The target was a PpiC domain-containing protein from Nitrospinota.

Target sequence: MAGATHQIQIRHILVEKKEVADLLIETITSIPTETGRVQMLMKLAAKYSICPESKEDGGNLGWLEVGWNKNDPRQPRGGFKSLDNTELNDFILDGVEKMTLMKGKVFGPFESYEGFHVGIICQEVKLDRIL

Starting binder sequence: SEEREKIIRALVKFAKRLIKKVRRLLDDDELNEILDEFEDYLDDFDFDDEEELSEFISVFFKYLDKIFSRIRSH

Predicted starting complex, target first:
Amino acid sequence: MAGATHQIQIRHILVEKKEVADLLIETITSIPTETGRVQMLMKLAAKYSICPESKEDGGNLGWLEVGWNKNDPRQPRGGFKSLDNTELNDFILDGVEKMTLMKGKVFGPFESYEGFHVGIICQEVKLDRIL
Amino acid sequence: SEEREKIIRALVKFAKRLIKKVRRLLDDDELNEILDEFEDYLDDFDFDDEEELSEFISVFFKYLDKIFSRIRSH
Repeated sequence: MAGATHQIQIRHILVEKKEVADLLIETITSIPTETGRVQMLMKLAAKYSICPESKEDGGNLGWLEVGWNKNDPRQPRGGFKSLDNTELNDFILDGVEKMTLMKGKVFGPFESYEGFHVGIICQEVKLDRIL
Repeated sequence: SEEREKIIRALVKFAKRLIKKVRRLLDDDELNEILDEFEDYLDDFDFDDEEELSEFISVFFKYLDKIFSRIRSH
């Protein structure tokens, strides 16, 4: 479909205690490279996450669309990519809009109904409109 | 590799700070023995030894597991 697109891929670690989440964030933040931070988060997710869906895939929650507007008549009908955990989904989208979340920067801890999330935007696709 | 060594150097620095932080948060005899052992390993770490570099991540996670286990039980 022609037009602007903005999609982000999310990885996360889900834990029961804030203290554990805080420690995980400090561990990831200590790494000086974006690639290293993503790889560390993936390893920590495999070891410590209680999220059964993403634990064995490096915390991968998949892709979500940023800035999708269901009332825009130029957007395709049907669904858009979003996370099943709507509390986390809304937190992430709000943070991207406000520029407090960005690719390669660990975020959290964020408390949802599932527990405490430590996450990262590991990939980002942003295609501008053509002239 | 150079990127691997850079990451390991950062983790060694972090782990030393982590040990100090955990000692202040929990005064636990079993945990303190774990922290002492980990600190000795970090202080003796040889960045020029390829075998130690290749094993570091495994050792790091071993101690992190022990530390997390004690924190979770408190």

All structures and binding outcomes described here were predicted by computer, and none was measured.

The first mutant, E33K, reversed a charge on the binder's second helix, where Glu33 had no lasting contact with the target. After the mutation, the binder's predicted affinity was about level with that of the starting design. Lys33 also stayed clear of the target, which probably explained the indifference, although the binder's Asp65 stopped resting against target Tyr48. The starting sequence remained the working design.

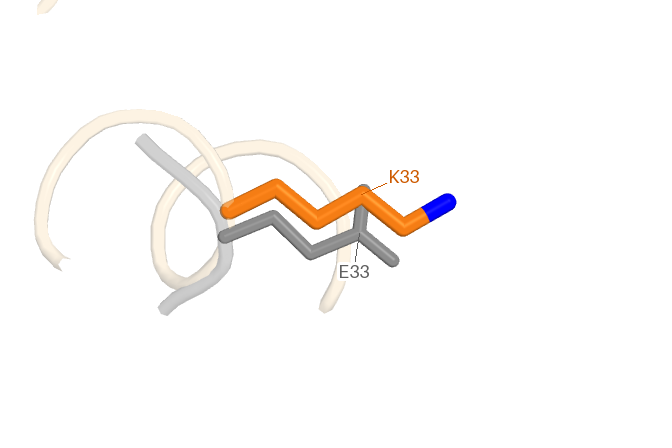
E33K is shown with the old side chain in gray and the new one in orange; target residues, blue in these close-ups, were too distant to draw here. Each close-up shows one of several predicted models, with close polar atoms joined by dashes; only those that persist from model to model count as bonds in the text.

R72E reversed a charge near the end of the third helix, where Arg72 made a backbone hydrogen bond with the target's loop residue Lys17. In this mutant, the modelled association was about as strong as in the working design. Glu72 kept the hydrogen bond and lay against target Val20, while the binder's Asp65 lost its packing with target Tyr48. A bond involving the backbone may have cared little about side-chain charge. The mutation was not kept.

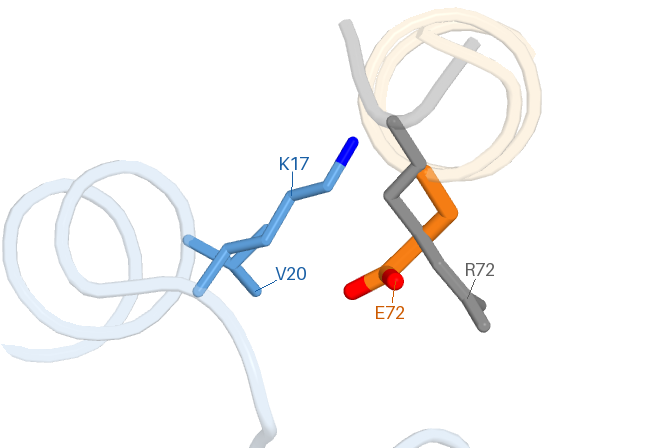
R72E is shown with target residues Lys17 and Val20.

I71W enlarged the neighbouring binder residue, Ile71, which only grazed target Lys17. In the model, the change appeared to leave the binder no better or worse at binding. Trp71 reached target Leu23, but binder Arg72 lost its hydrogen bond with Lys17, and binder Asp65 its packing with target Tyr48. The new hydrophobic contact may have been offset by these losses, and Ile71 stayed.

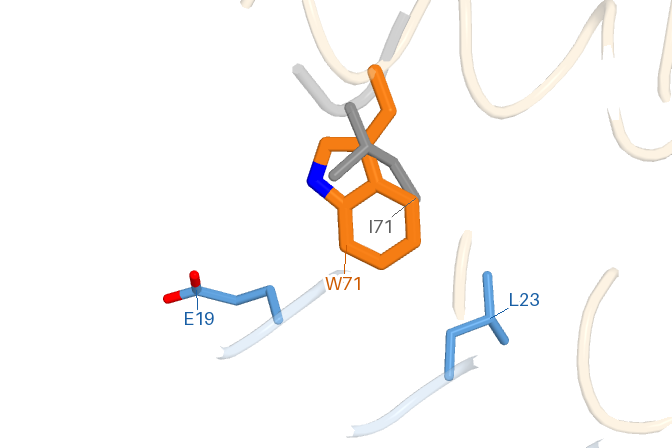
I71W is shown with target residues Glu19 and Leu23.

A10D put a carboxylate on the first helix, where Ala10 lightly brushed the target's Ser30 and Pro32. The mutation brought a large loss in predicted affinity relative to the working design and was discarded. The mutant could not be placed reliably on the target, so its contacts were unknown. A larger, charged side chain plausibly had too little room, or too little access to water, so close to the target's loop.

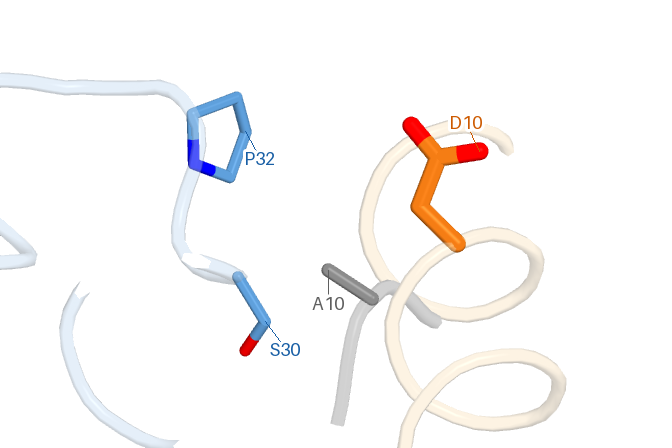
A10D is shown with target residues Ser30 and Pro32.

F61T removed a third-helix aromatic ring that sat against the target's Met40, Lys43, Leu44 and Lys47. Computed binding was weaker in this mutant than in the working design, so Phe61 was retained. No dependable arrangement of the complex emerged. The ring had covered a patch of hydrophobic residues and lysines, whose long stems are also nonpolar, and the short, partly polar threonine was probably a poor match for that surface.

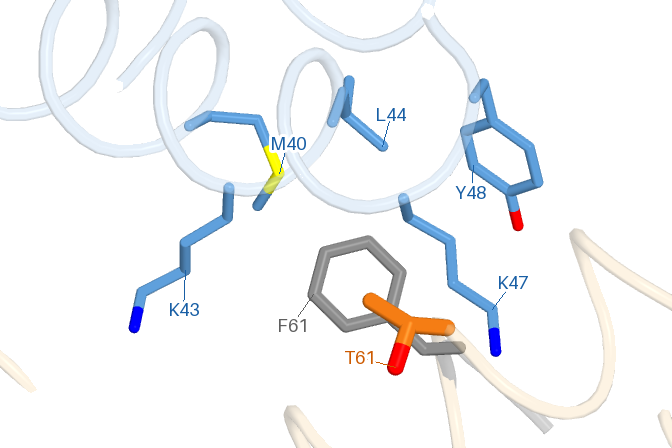
F61T is shown with target residues Met40, Lys43, Leu44, Lys47 and Tyr48.

R24K exchanged one positive residue for another on the first helix, where Arg24 made no persistent contact with the target. The model suggested that the binder held the target about as well as before. Lys24 found no partner on the target either, and a conservative change outside the interface presumably had little to disturb. The working design was unchanged.

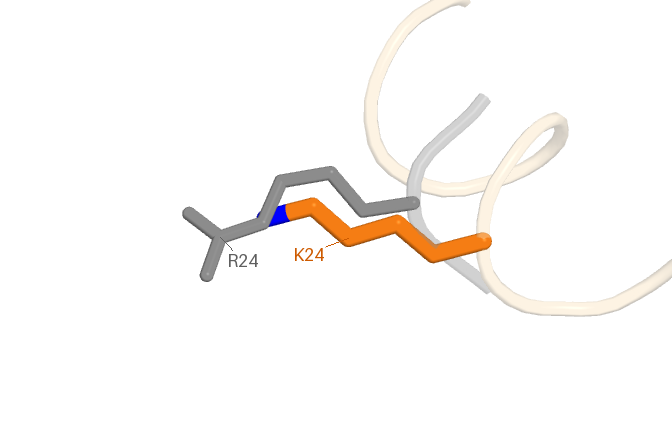
R24K is shown alone, with no target residue near enough to draw.

D65N replaced a third-helix carboxylate with a neutral amide. Asp65 had leaned on target Tyr48 and shared a backbone hydrogen bond with it. After the mutation, predicted affinity fell below that of the working design, and the binder's position on the target became uncertain. Because the two side chains are nearly the same size, the likely cause was the lost charge or altered hydrogen bonding, particularly with the target's positive Lys47 nearby. Asp65 was kept.

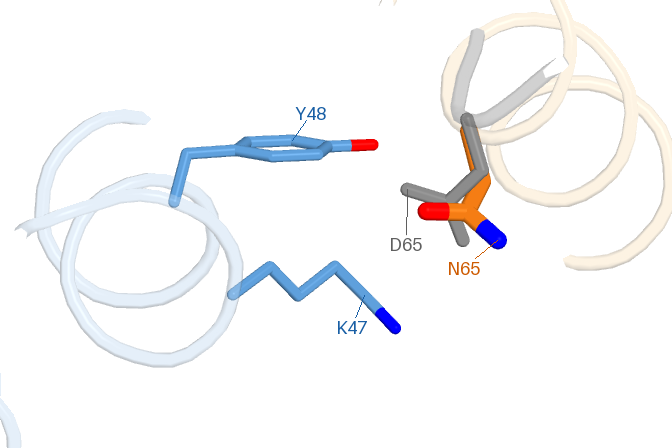
D65N is shown with target residues Lys47 and Tyr48.

L53K swapped a hydrophobic residue for a charged one early in the third helix, where Leu53 did not consistently touch the target. In this mutant, modelled binding was far stronger than in the working design. Lys53 made no regular contact either, but further along the helix, Asp65 gained a salt bridge with target Lys47 and gave up its packing with target Tyr48. The lysine may have favored a slightly different seating of the helix, though no direct contact explained so large a gain. The L53K mutant became the working design.

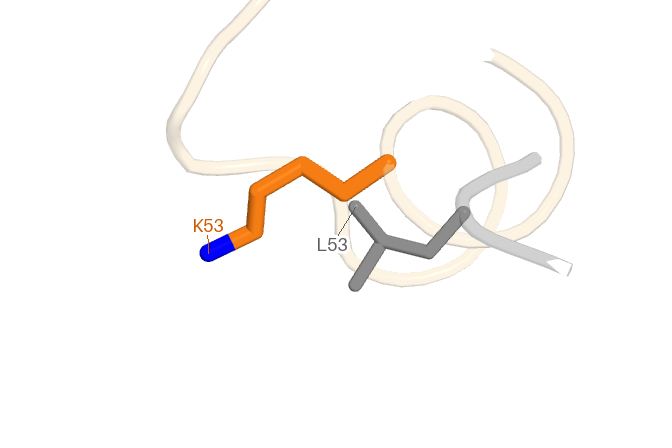
L53K is shown alone, with no target residue near enough to draw.

A10Y put a large aromatic ring in place of the binder's Ala10, which still just skimmed target Ser30 and Pro32. In the model, this appeared to make the binder far worse at binding, and the mutation was dropped. There was no trustworthy structure from which to read new contacts. Tyrosine and aspartate differ greatly in chemistry but both exceed alanine in size, so crowding was the simplest explanation for both results.

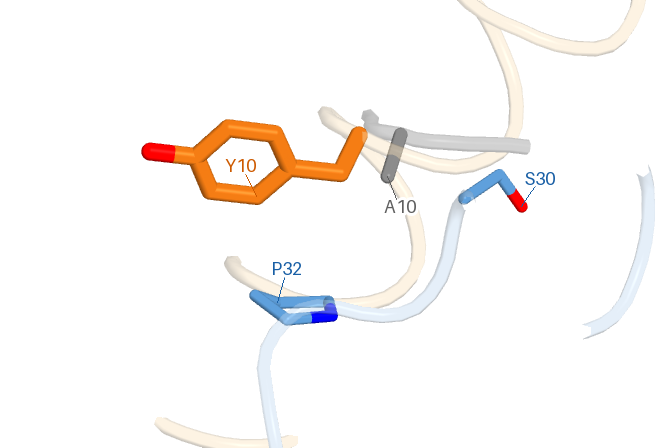
A10Y is shown with target residues Ser30 and Pro32.

F61Y added a hydroxyl to the binder's Phe61, whose ring lay across target Met40, Lys43, Leu44 and Lys47. Expected affinity dropped steeply relative to the working design, which therefore kept its phenylalanine. The mutant's binding geometry was unresolved. Burying a hydroxyl without a hydrogen-bond partner is costly, and together with the threonine result, this suggested that the patch preferred a wholly nonpolar side chain of the original shape.

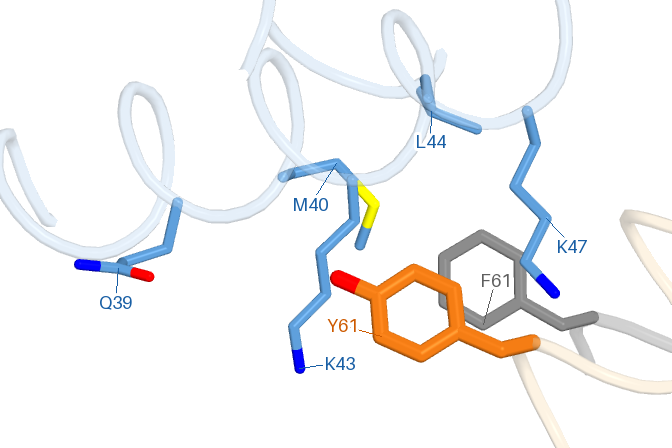
F61Y is shown with target residues Gln39, Met40, Lys43, Leu44 and Lys47.

E3Y altered the start of the first helix, where Glu3 touched the target's loop residue Thr33 and formed a hydrogen bond with it. The computed association was far weaker in this mutant than in the working design, and the complex was too uncertain to assign contacts. The bulky, more rigid tyrosine probably could not reproduce the hydrogen bond that the flexible glutamate offered the loop. Glu3 remained.

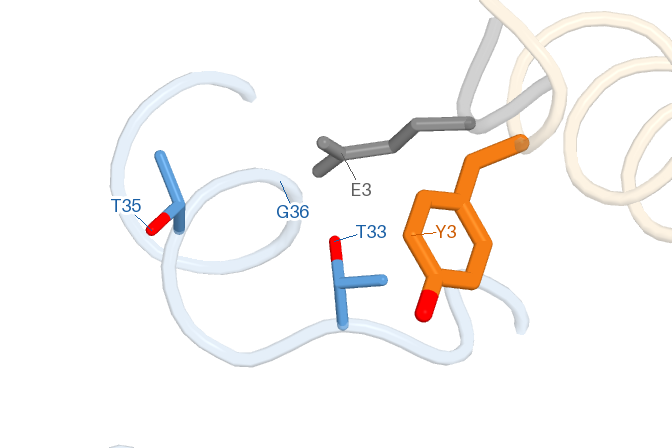
E3Y is shown with target residues Thr33, Thr35 and Gly36.

I7E introduced a charge one turn further along the first helix, where Ile7 nestled against target Ile31 and Pro32. According to the model, this left the binder much poorer at holding the target. Glu7 still met Ile31 and added a hydrogen bond to target Thr33, but no longer packed with Pro32, while binder Asp65 regained its packing with target Tyr48. The new bond apparently did not repay the cost of pressing a carboxylate against a nonpolar part of the loop. The mutation was rejected.

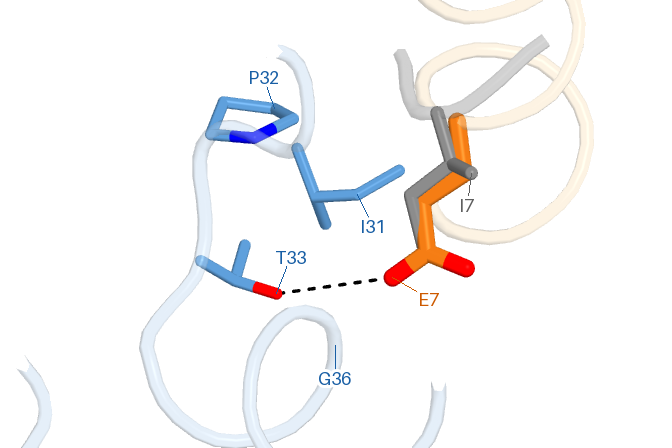
I7E is shown with target residues Ile31, Pro32, Thr33 and Gly36.

F68Y added a hydroxyl to Phe68, a third-helix ring lodged among the target's Leu23, Leu24 and Tyr48. After the mutation, the binder showed a large loss in predicted affinity and had no well-defined placement on the target. As at binder position 61, the hydroxyl may have been crowded or cut off from water in a largely hydrophobic site. The working design kept Phe68.

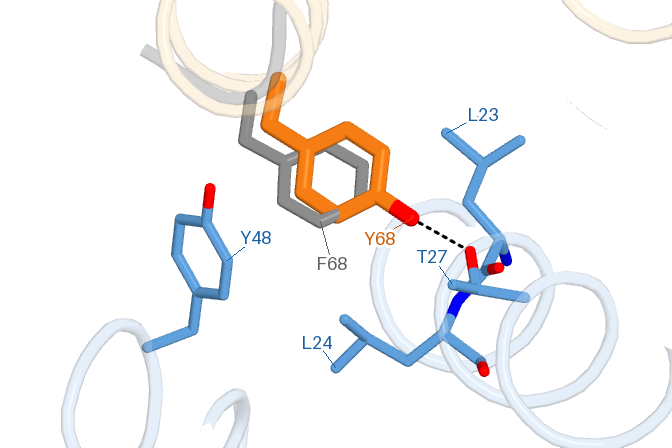
F68Y is shown with target residues Leu23, Leu24, Thr27 and Tyr48.

L25M substituted a longer, unbranched side chain late in the first helix, where Leu25 rested against target Glu19. In this mutant, the predicted hold on the target was stronger than in the working design. Met25 kept the contact with Glu19 and also reached target Leu23. Its length and flexibility probably extended the hydrophobic interface without introducing a strongly polar group. L25M joined L53K in the working design.

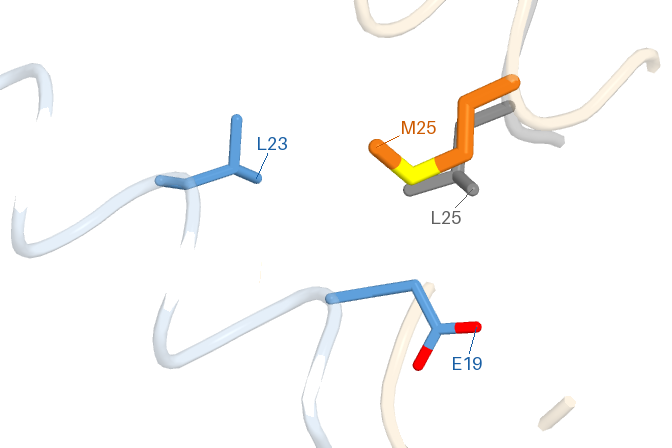
L25M is shown with target residues Glu19 and Leu23.

R72N placed a short, neutral side chain where the binder's Arg72 had its backbone hydrogen bond with target Lys17. In the model, the binder appeared to become better at binding. Asn72 only brushed Lys17 and target Val20, without the hydrogen bond, but the binder's Val22 now met target Leu23. Removing the positive charge seemed an insufficient explanation, since glutamate had made little difference in the starting design. The shorter residue may instead have let the helices settle more favorably. R72N was carried forward.

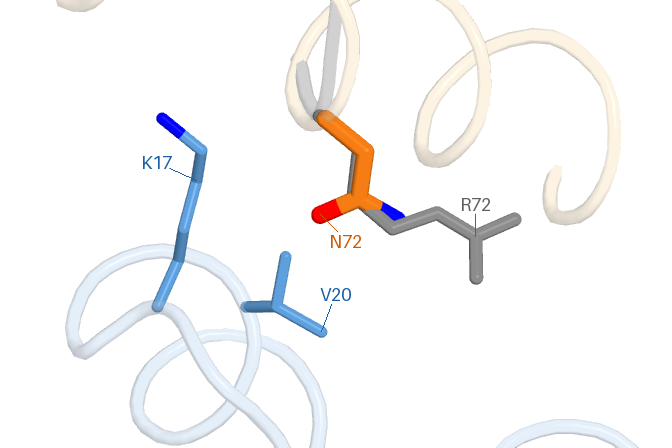
R72N is shown with target residues Lys17 and Val20.

S54A removed a hydroxyl from the third helix, where Ser54 had no sustained contact with the target. After the mutation, computed affinity was roughly equal to that of the working design. Ala54 likewise stayed off the target, and any helix stabilization from alanine seemed to matter little here. The mutation was not adopted.

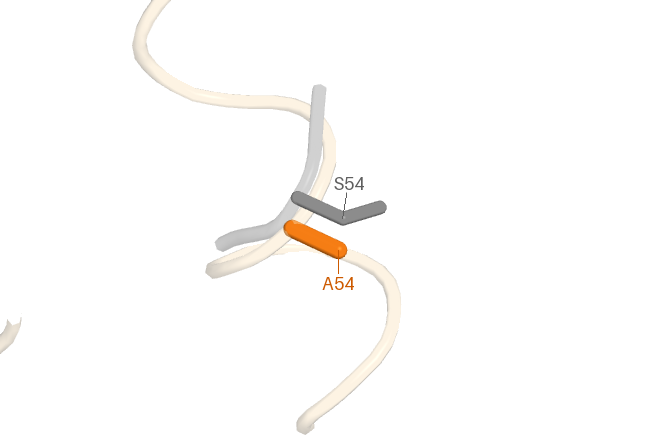
S54A is shown alone, with no target residue near enough to draw.

The best design overall combined L25M, L53K and R72N. It was predicted to bind far better than the starting design, and its interface was modelled with confidence.

Final binder sequence: SEEREKIIRALVKFAKRLIKKVRRMLDDDELNEILDEFEDYLDDFDFDDEEEKSEFISVFFKYLDKIFSRINSH

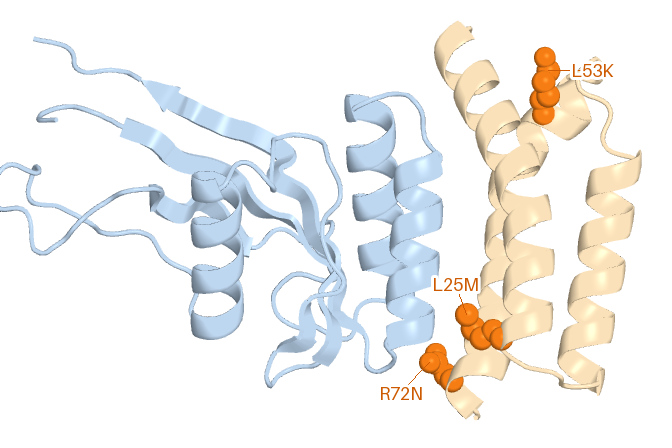
The whole final complex is shown with the target in pale blue, the binder in pale orange and the side chains changed by L25M, L53K and R72N as orange spheres.

The predictions favored a binder that covered the target's nonpolar surface with its first and third helices. On the first helix, Ile7 and Leu11 met target Ile31, with Leu11 also reaching target Met40, and Phe14 lay across target Glu26, Thr27 and Ser30. The binder's Leu18, Val22 and Met25 gathered around target Leu23, with flexible methionine preferred to leucine at position 25. On the third helix, Phe61 covered the patch around target Met40 and Leu44, and Phe68 sat among target Val20, Leu23, Leu24 and Tyr48. The binder's Phe60, Leu64 and Ile71 added contacts with target Thr27, Tyr48 and Val20, respectively.

Polar contacts bordered this surface. The predictions preferred glutamate at binder position 3, hydrogen-bonded to target Thr33, and aspartate at 65, which ended with a salt bridge to target Lys47 and both hydrogen bonding and packing with Tyr48. The binder's Lys21 formed a salt bridge with target Glu26, although, like positions 11, 14, 18, 22, 60 and 64, it was never mutated. Lysine at 53 and asparagine at 72 were also favored, apparently for indirect reasons, while the changes tried at 24, 33, 54 and 71 made little difference. The predictions argued against enlarging the binder's Ala10, putting a negative charge at Ile7, replacing Glu3 with tyrosine or neutralizing Asp65. At positions 61 and 68 they favored plain phenylalanine, with even an added hydroxyl best avoided.